# Side-chain replacements in a minibinder for a bacterial peroxiredoxin

The target is a bacterial peroxiredoxin.

Target sequence: MSHHQSLREVMEDFQAKRVATMDPNALKISAGQRSHLIETKNKADFVKAGDLVPDFVLEEVGGARLTRDSLLASGPLVMIFFRFAGCPVCNVALPYYDRELAPTLAELGVGLIAISPQVPERLVEIKEKHGFSFPVATDRDNRLSRYLGILYSYDEPSRQAAIANGKPIGEVTGTGTWELPMPAIVIVDRNCKVIFSDVSPDWMIRTEPESVLAAVRGLLTETERAPA

Starting binder sequence: MSPLEIVEAFIEEYFSDPEEGLWYLYVKFKLGPLNEEEKELIKALIEVWEDPELRQEVKDFMEERGLDAEVFFKVLKELFKDDLEDYLKELQ

In silico complex, binder last:
Amino acid sequence: MSHHQSLREVMEDFQAKRVATMDPNALKISAGQRSHLIETKNKADFVKAGDLVPDFVLEEVGGARLTRDSLLASGPLVMIFFRFAGCPVCNVALPYYDRELAPTLAELGVGLIAISPQVPERLVEIKEKHGFSFPVATDRDNRLSRYLGILYSYDEPSRQAAIANGKPIGEVTGTGTWELPMPAIVIVDRNCKVIFSDVSPDWMIRTEPESVLAAVRGLLTETERAPA
Amino acid sequence: MSPLEIVEAFIEEYFSDPEEGLWYLYVKFKLGPLNEEEKELIKALIEVWEDPELRQEVKDFMEERGLDAEVFFKVLKELFKDDLEDYLKELQ
């Protein structure tokens, strides 16, 4: 049996490979954006437990229109916010969640969805190449992510590098903007109330499946004990 | 398909960023499972890497399309260097 690695351990391995392969100036620019986010983003501004989630509509990459209420119809919902289909770190995290999180959530009757601002015709590639068991959907114009307080925008060095490479992020995502969500997991109960949020200004740090499962199991236990 | 044809098809599938394709393949290699197509692709990449004539053909293929073959092979080597030797031993 293979030795099980946590998501943090997997990410550390991938980061070492990125450091070994990336152009030094690109590494400096990427590190600068990460440091800026870590230093400037205030957790008090992020979505937190107790918040109510507004009505929203997502566009699943296969064409389905998914509403807040439709996603909550059968139980609580785990939302994974990620940057875009071409993000190397997202291509590590989402397959990890598909293996280590999705099957248990399905057994518990808890929904799972991955959410990005990237337009559906481009976003579809990450779902197809990995064969994810869960829906992948576009948050059009970052509307939900903006409400949740989890957006950031490319800093000037990152914008200049992206333009020089012919790949401004708004062109890559189809959004026309420099905005992306910080990686986050948000869990919502059937009353549209956030019961867990973990928003990471450092995109190399992602929520461990065990934390998600603990929160979900706690919610389900409380629901079973609720007065009739 | 020949090793060259398999690698060229892979590069065309990931035309906008062939290194992104290498990252995807590395993720599948580490986290598993690999499907048969992915196993054949890894084998083909190894054969191209070990054969200077095949490397040159991939280089020509990529340069005709405006892609950087030196970066591609650097990334391939760095991602797989420690694991590739172990994988090759398992295939024998």
């Amino acid at each position: 049996m293979s030795h099980h690695q946590s998501l943090r351990e997997v990410m550390e391995d991938f980061q070492a490979k990125r450091v070994a392969t990336m152009d030094p100036n690109a590494l400096k620019i990427s590190a600068g954006q990460r440091s800026h986010l870590i230093e400037t983003k205030n957790k008090a501004d992020f979505v937190k437990a107790g918040d109510l989630v507004p009505d929203f509509v997502l566009e699943e990459v296969g064409g389905a229109r998914l509403t807040r209420d439709s996603l909550l119809a059968s139980g609580p919902l785990v939302m994974i916010f990620f940057r875009f289909a071409g993000c190397p770190v997202c291509n590590v995290a989402l397959p990890y969640y598909d293996r280590e999180l999705a099957p248990t959530l399905a057994e518990l009757g808890v929904g799972l969805i991955a959410i990005s601002p990237q337009v559906p015709e481009r976003l579809v590639e990450i779902k197809e190449k990995h064969g994810f068991s869960f829906p992948v959907a576009t948050d059009r114009d970052n509307r939900l992510s903006r409400y949740l307080g989890i957006l950031y925008s490319y800093d000037e060095p990152s914008r200049q590098a992206a333009i020089a490479n012919g790949k401004p992020i708004g062109e890559v995502t189809g959004t026309g903007t420099w905005e992306l969500p910080m990686p986050a997991i948000v869990i919502v109960d059937r009353n549209c109330k956030v019961i867990f949020s973990d928003v990471s200004p450092d995109w190399m740090i992602r929520t461990e499946p065990e934390s998600v499962l603990a929160a979900v199991r706690g919610l389900l236990t409380e629901t079973e004990r609720a007065p009739a | 398909m020949s090793p060259l044809e398999i690698v060229e098809a892979f590069i065309e599938e990931y035309f906008s960023d062939p290194e992104e394709g290498l990252w995807y393949l590395y993720v599948k290699f580490k986290l598993g499972p690999l499907n048969e197509e992915e196993k054949e692709l890894i084998k083909a990449l190894i054969e191209v890497w070990e054969d200077p004539e095949l490397r040159q053909e991939v280089k020509d293929f990529m340069e005709e399309r405006g892609l950087d073959a030196e970066v591609f092979f650097k990334v391939l080597k760095e991602l797989f260097k420690d694991d590739l030797e172990d994988y090759l031993k398992e295939l024998q």

All structures and outcomes here are computed predictions, and none has been tested in the laboratory.

## Tyr26Val + Val27Met + Asp83Gln

In the binder's second helix, Tyr26 rests against target Phe14 and Lys17, and Val27 against Phe14. Loop residue Asp83 only grazes target Lys17. What happens when they become valine, methionine and glutamine?

The mutant is predicted to bind far worse than the starting design, which remains the lead. It has no reliable modelled position on the target. Losing an aromatic ring and lengthening its neighbor may disrupt the fit around target Phe14, but the replacements cannot be judged separately.

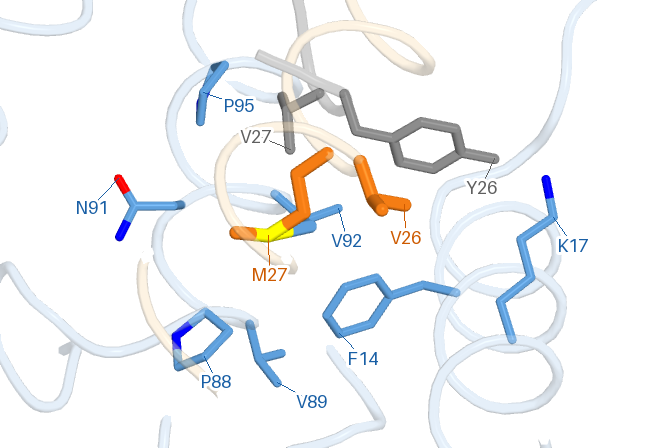
Val27Met and Tyr26Val near target Phe14, Lys17 and Val92, with old side chains in gray, new ones in orange and target residues in blue. Dashes in these pictures mark polar contacts in a single prediction; the text follows the consensus of the predictions, so the two can differ.

## Leu79Phe

Leu79, in the binder's fifth helix, lies against target Lys17. How does phenylalanine compare?

The predicted effect is positive, and this mutant becomes the current lead. Phe79 keeps the contact with target Lys17 and also reaches Thr21. A broad ring probably covers more of the lysine's hydrocarbon stem and the nearby threonine than leucine can.

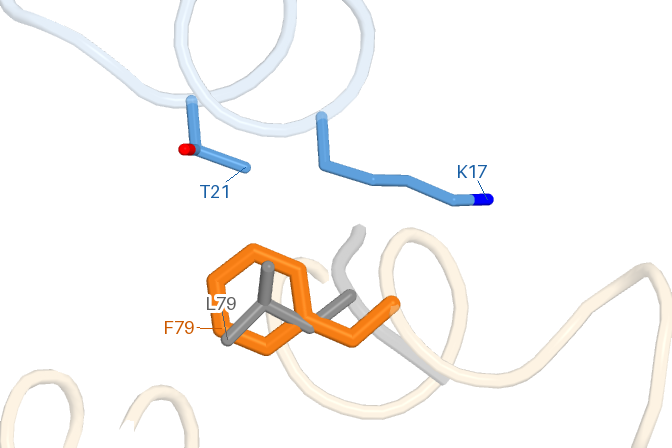
Leu79Phe with target Lys17 and Thr21.

## Val27Met

In the current lead, binder Val27 touches target Phe14 and Val92. What does a longer hydrophobic side chain do here on its own?

It is predicted to destabilize the complex severely and is not kept. No dependable binding arrangement emerges, so there are no new contacts to inspect. Methionine suits a nonpolar patch chemically, which suggests that the difficulty is fitting it among these particular neighbors.

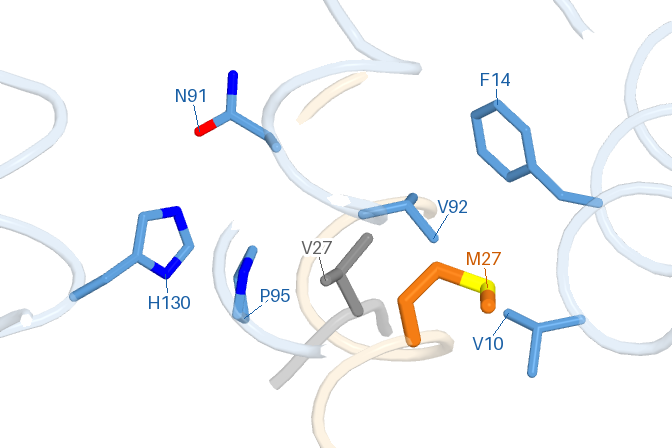
Val27Met with target Val10, Phe14, Val92 and Pro95.

## Tyr26Trp + Leu67Lys

Binder Tyr26 contacts target Phe14 and Lys17, while Leu67 sits in a loop with no lasting target contact. How does the design respond to a larger ring at one site and a charge at the other?

The mutant outperforms the current lead in silico and takes its place. Trp26 holds the same partners and extends to target Asp13, while Lys67 stays off the interface. Binder Glu20 gains a salt bridge to target Lys129, Tyr24 a hydrogen bond to that lysine's backbone, and Phe29 a contact with target Met1. Binder Tyr24 leaves target Asn91, and Val27 leaves Phe14. The wider indole ring is a plausible source of the gain, though a contribution from Lys67 cannot be excluded.

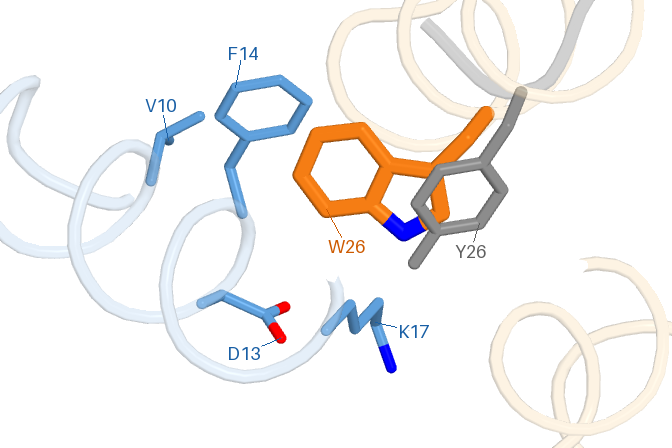
Tyr26Trp with target Asp13, Phe14 and Lys17.

## Leu31Phe + Glu78Thr + Glu90Arg

Binder Leu31, in the second helix, nestles against target Pro95, Tyr96 and Arg99, and its backbone hydrogen-bonds to Arg99. Glu78, in the fifth helix, touches target Ala20 and Thr21 and has a backbone hydrogen bond to Lys17. Glu90, in the sixth, touches target Met1. What follows from replacing all three?

The predicted effect is strongly negative, so the lead stands. Phe31 adds contacts with target Val10 and Val92, but its backbone bond is gone. Thr78 also loses its hydrogen bond, and Arg90 leaves the target. The binder's salt bridge and hydrogen bond to target Lys129 disappear too. Extra nonpolar contact apparently fails to offset these losses, although no single replacement can be blamed.

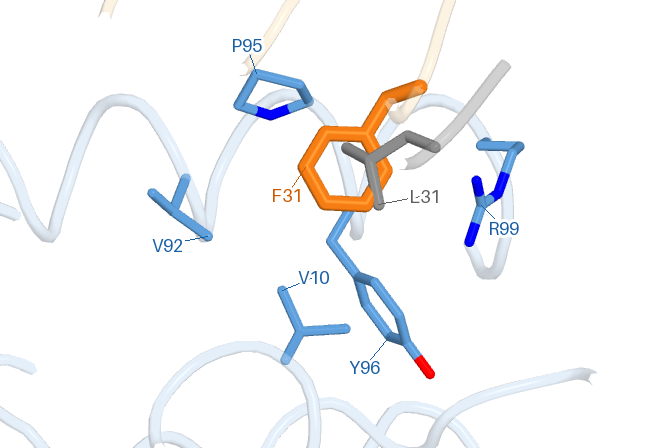
Leu31Phe with target Val10, Val92, Pro95, Tyr96 and Arg99.

## Phe29Leu + Asp82Glu

Phe29, in the binder's second helix, touches target Met1, and loop residue Asp82 has no regular partner on the target. Do leucine and glutamate make a difference?

The predicted effect is neutral, and neither is retained. Neither new side chain holds on to the target. Binder Trp23 trades target Lys17 for Pro88, and Phe79 gains contact with Phe14 and Lys17. Binder Glu20 loses its salt bridge to target Lys129 but escapes the like charge of Glu125. These changes may roughly cancel.

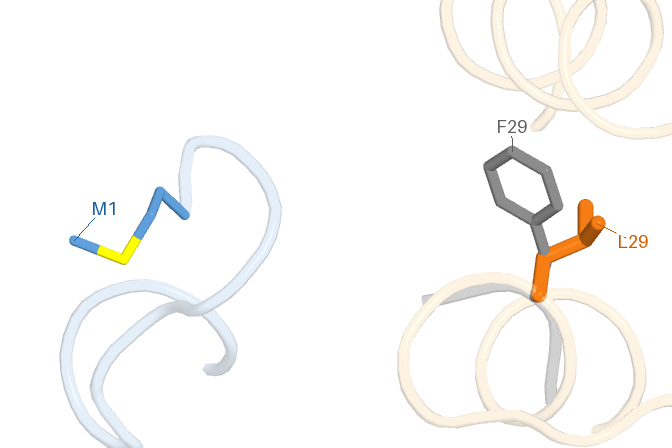
Phe29Leu with target Met1.

## Trp23Tyr + Tyr24Glu + Trp26Arg

These aromatic residues belong to the binder's second helix. Trp23 lies against target Phe14, Lys17 and Arg18, and Trp26 against Asp13, Phe14 and Lys17. Tyr24 meets target Lys129 and His130 and hydrogen-bonds to the Lys129 backbone. How do a smaller ring and two charged side chains fare?

The mutant underperforms badly in silico, cannot be placed on the target with any certainty, and is dropped. Glutamate near target Lys129 and arginine near Asp13 look complementary on paper. However, exposed salt bridges compete with water, and they probably cannot replace the surface that the rings bury together.

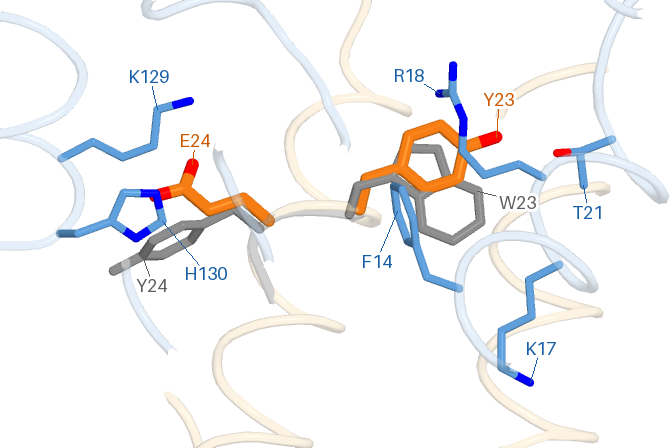
Trp23Tyr and Tyr24Glu, with the mutant laid onto the earlier design's pose, near target Phe14, Lys17, Arg18, Lys129 and His130.

## Phe29Leu

Binder Phe29 still touches target Met1 in the current lead. What does leucine do without the accompanying Asp82Glu?

The mutant is predicted to bind about as well as the lead, which is unchanged. The contact with target Met1 vanishes, as does binder Glu78's backbone hydrogen bond to target Lys17. Chain ends are often mobile, which may be why touching Met1 seems worth so little.

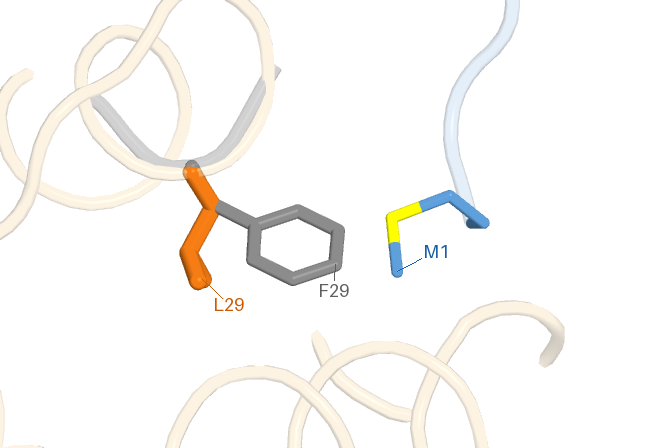
Phe29Leu with target Met1.

## Pro33Leu + Lys77Tyr

Binder Pro33 lies in the loop after the second helix, and Lys77 in the fifth helix. Neither has a persistent target contact. What comes of leucine and tyrosine at these sites?

Together they are predicted to stabilize the complex, and both pass into a new lead. Leu33 reaches target Pro95 and Tyr96, while Tyr77 remains off the interface. The binder repositions: its Glu20 leaves target Lys129 and Glu125 for a salt bridge with Arg18 and contact with Met22. Binder Trp23 gains a hydrogen bond to target Thr21, and Tyr24 loses its bond to Lys129. Leucine likely helps by covering nonpolar surface and freeing the loop from proline's constraint, but it is not tested alone.

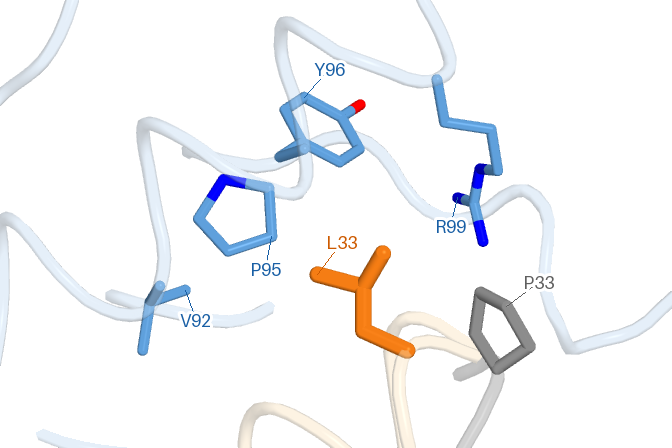
Pro33Leu with target Pro95, Tyr96 and Arg99, with the old binder laid onto the new pose.

## Val27Met + Lys28Ala + Val71Leu

Binder Val27 now contacts target Val10, Met11, Phe14 and Val92. Its neighbor Lys28 touches target Val92 and sits near the like charge of Lys129. Val71, in the fifth helix, has no stable target contact. How does methionine fare at position 27 in this company?

This mutant is predicted to bind better and becomes the current lead. Met27 keeps valine's partners and adds target Pro88 and Val89, while Ala28 only brushes Val92 and Leu71 brushes Thr21. The binder shifts again, bringing its Phe15 against target Gly86, Pro88 and Asn91. Binder Glu20 gives up target Arg18 and Met22, and Trp23 leaves Lys17.

Val27Met alone was strongly unfavorable in an earlier lead, so context matters. Removing Lys28 may relieve repulsion and crowding enough for methionine to settle in, and the replacements acquired in between may also help.

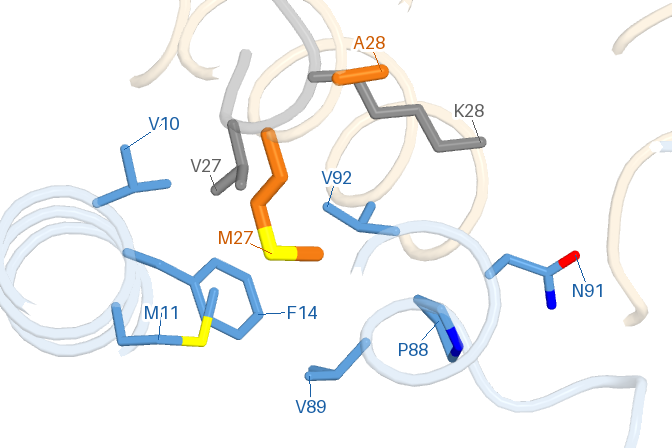
Val27Met and Lys28Ala with target Val10, Met11, Phe14, Pro88, Val89 and Val92.

## Met27Ile + Leu31Tyr

Binder Met27 occupies the hydrophobic patch running from target Val10 and Phe14 to Pro88 and Val92. Leu31 touches target Leu7, Val10 and Tyr96, with its backbone bonded to Arg99. What is the effect of isoleucine and tyrosine?

The pair is predicted to destabilize the complex greatly and is discarded. Ile27 touches target Asn91, Val92 and Pro95, abandoning the Phe14 side of the patch. Tyr31 hydrogen-bonds to the backbone of target Val92 but loses Leu7 and Arg99. Binder Lys30 gains a salt bridge to target Asp13, while Glu38 loses one to Lys129. A shorter, branched residue beside a bulkier one probably seats the helix less well.

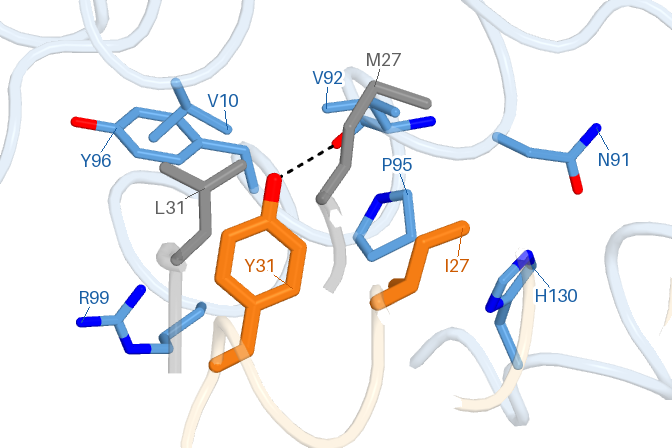
Leu31Tyr and Met27Ile with target Val10, Asn91, Val92, Pro95 and Tyr96.

## Phe10Leu + Glu63Arg

Phe10 and Glu63, in the binder's first and fourth helices, make no sustained contact with the target. Does shrinking one and reversing the other's charge matter?

The mutant performs on a par with the current lead in silico and is not adopted. Both new side chains also stay clear of the target, which likely explains the indifference.

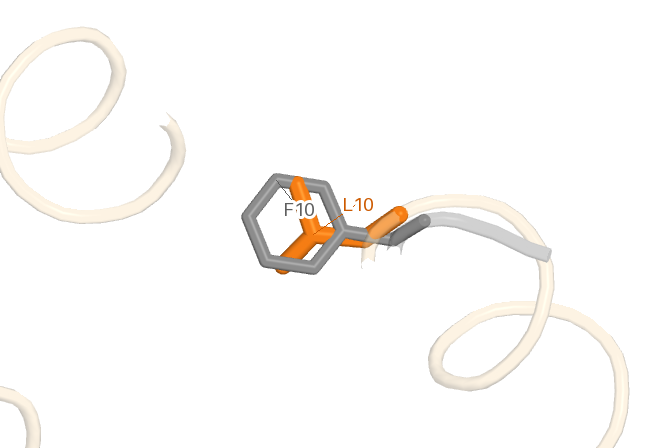
Phe10Leu, with no target residue close enough to be drawn.

## Leu31Phe + Leu33Met

Binder Leu31 contacts target Leu7, Val10, Tyr96 and, through its backbone, Arg99. Leu33 covers target Pro95, Tyr96 and Arg99. How do other hydrophobic side chains serve here?

Their predicted effect is sharply negative, and both leucines stay. Phe31 keeps the backbone bond and adds target Val92 and Pro95 but loses Leu7, while Met33 retains only Arg99. The binder moves, gaining a salt bridge and a hydrogen bond to target Lys129 but pulling its Phe15 away from Gly86, Pro88 and Asn91. The ring may wedge the helix into a poorer position, though methionine could share the blame.

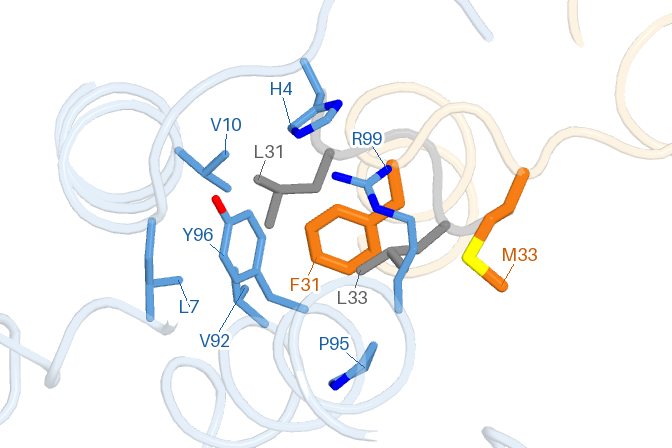
Leu31Phe and Leu33Met with target Leu7, Val10, Val92, Pro95, Tyr96 and Arg99.

## Phe15Tyr + Leu31Arg

Binder loop residue Phe15 rests on target Gly86, Pro88 and Asn91, and Leu31 on Leu7, Val10 and Tyr96. What happens when both become more polar?

Predicted binding is much worse, with no trustworthy placement on the target, and the lead holds. Arginine would bring a positive charge into a nonpolar site beside target Arg99, an apparently poor match. Tyrosine's hydroxyl may carry its own cost.

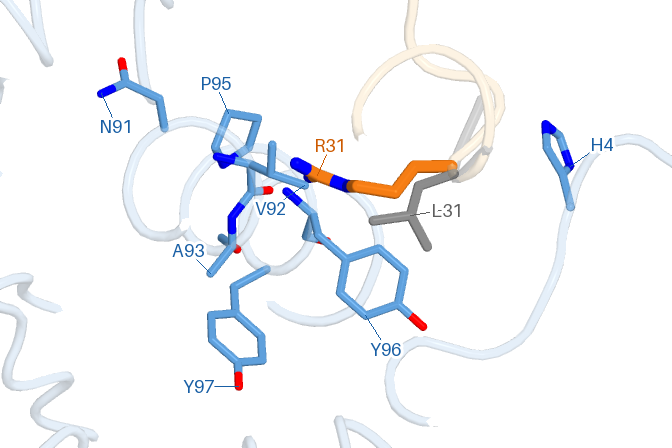
Leu31Arg, with the mutant laid onto the earlier design's pose, near target Val92, Pro95 and Tyr96.

## Leu31His + Asp86Glu

Binder Leu31 sits among target Leu7, Val10 and Tyr96, whereas Asp86, in the sixth helix, only skims target His3. What do histidine and glutamate bring?

The mutant underperforms by a wide margin in silico and is set aside. It settles into no convincing complex. Asp86Glu is a mild, peripheral replacement, so suspicion falls on histidine, whose flat, polar ring mimics leucine poorly. Every mutant lacking Leu31 has fared badly, although each carries other replacements too.

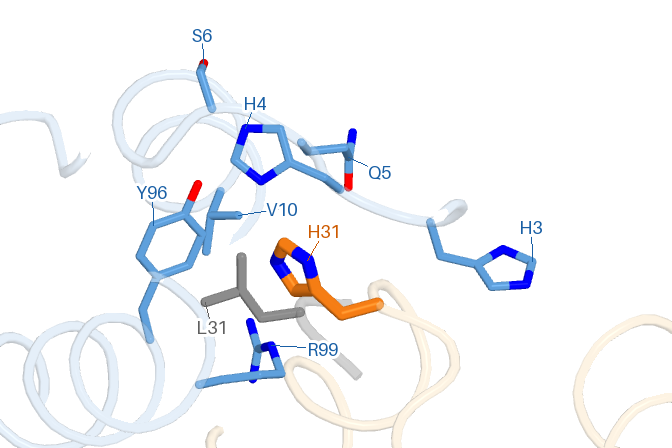
Leu31His with target His3, Val10, Tyr96 and Arg99.

## Trp26Tyr + Phe79Val

Binder Trp26 lies along target Asp13, Phe14 and Lys17, and Phe79 against Phe14, Lys17 and Arg18. What results from making both smaller?

Predicted binding is essentially unchanged, and the current lead is kept. Tyr26 preserves tryptophan's partners, but Val79 falls out of contact. Binder Trp23 exchanges target Pro88 for Lys17 and Thr21, Leu31 gains Val92, and Glu38 loses its salt bridge to Lys129. Trp23 may be covering for the missing ring, making large side chains at 26 and 79 less important in this arrangement.

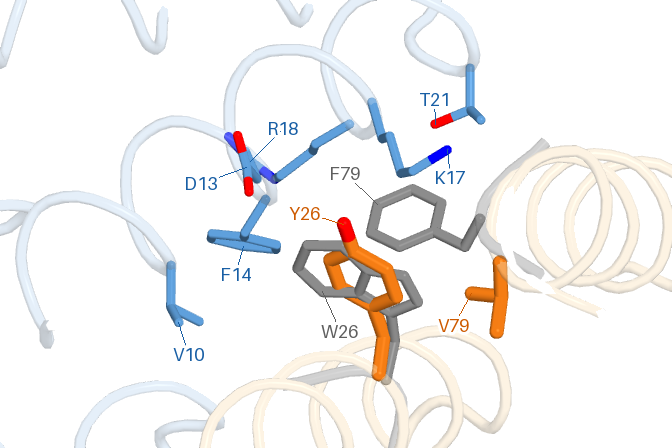
Trp26Tyr and Phe79Val with target Asp13, Phe14, Lys17 and Arg18.

## The resulting design

The best design overall carries Tyr26Trp + Val27Met + Lys28Ala + Pro33Leu + Leu67Lys + Val71Leu + Lys77Tyr + Leu79Phe. It is predicted to bind far better than the starting design, and its interface is modelled with confidence.

Final binder sequence: MSPLEIVEAFIEEYFSDPEEGLWYLWMAFKLGLLNEEEKELIKALIEVWEDPELRQEVKDFMEERGKDAELFFKVLYEFFKDDLEDYLKELQ

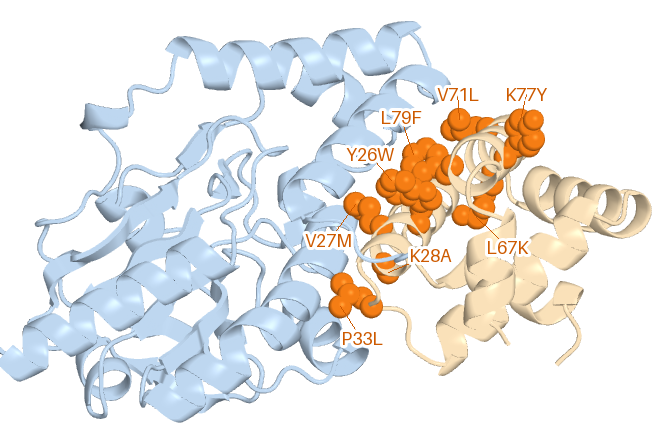
The whole final complex, with the target in pale blue, the binder in pale orange and side chains that differ from the start as orange spheres.

## What this target wants from a binder

The predictions favor a hydrophobic helix face laid across target Val10, Phe14, Pro88, Val92 and Tyr96. At its center, binder Met27 fits in the final context, with a small alanine beside it. Leucine is favored at binder position 31, where the backbone bonds to target Arg99, and at 33, over Pro95 and Tyr96.

Aromatic binder residues surround this core: Phe15 near target Pro88, Trp23 against Phe14 and Arg18, Tyr24 against Lys129 and His130, and tryptophan or tyrosine at 26 along Lys17. Binder Phe79 helps early but appears dispensable later. At the rim, binder Asp17 and Glu38 pair with target Lys167 and Lys129, though the Glu38 bridge can be lost at little predicted cost.

The predictions argue against rings or charges at binder position 31, against trading the aromatic cluster for charged residues, and against lengthening position 27 without regard to its neighbors. Replacements at binder positions 10, 29, 63 and 82 show little predicted benefit. Added contacts appear to help only when the rest of the interface stays well seated.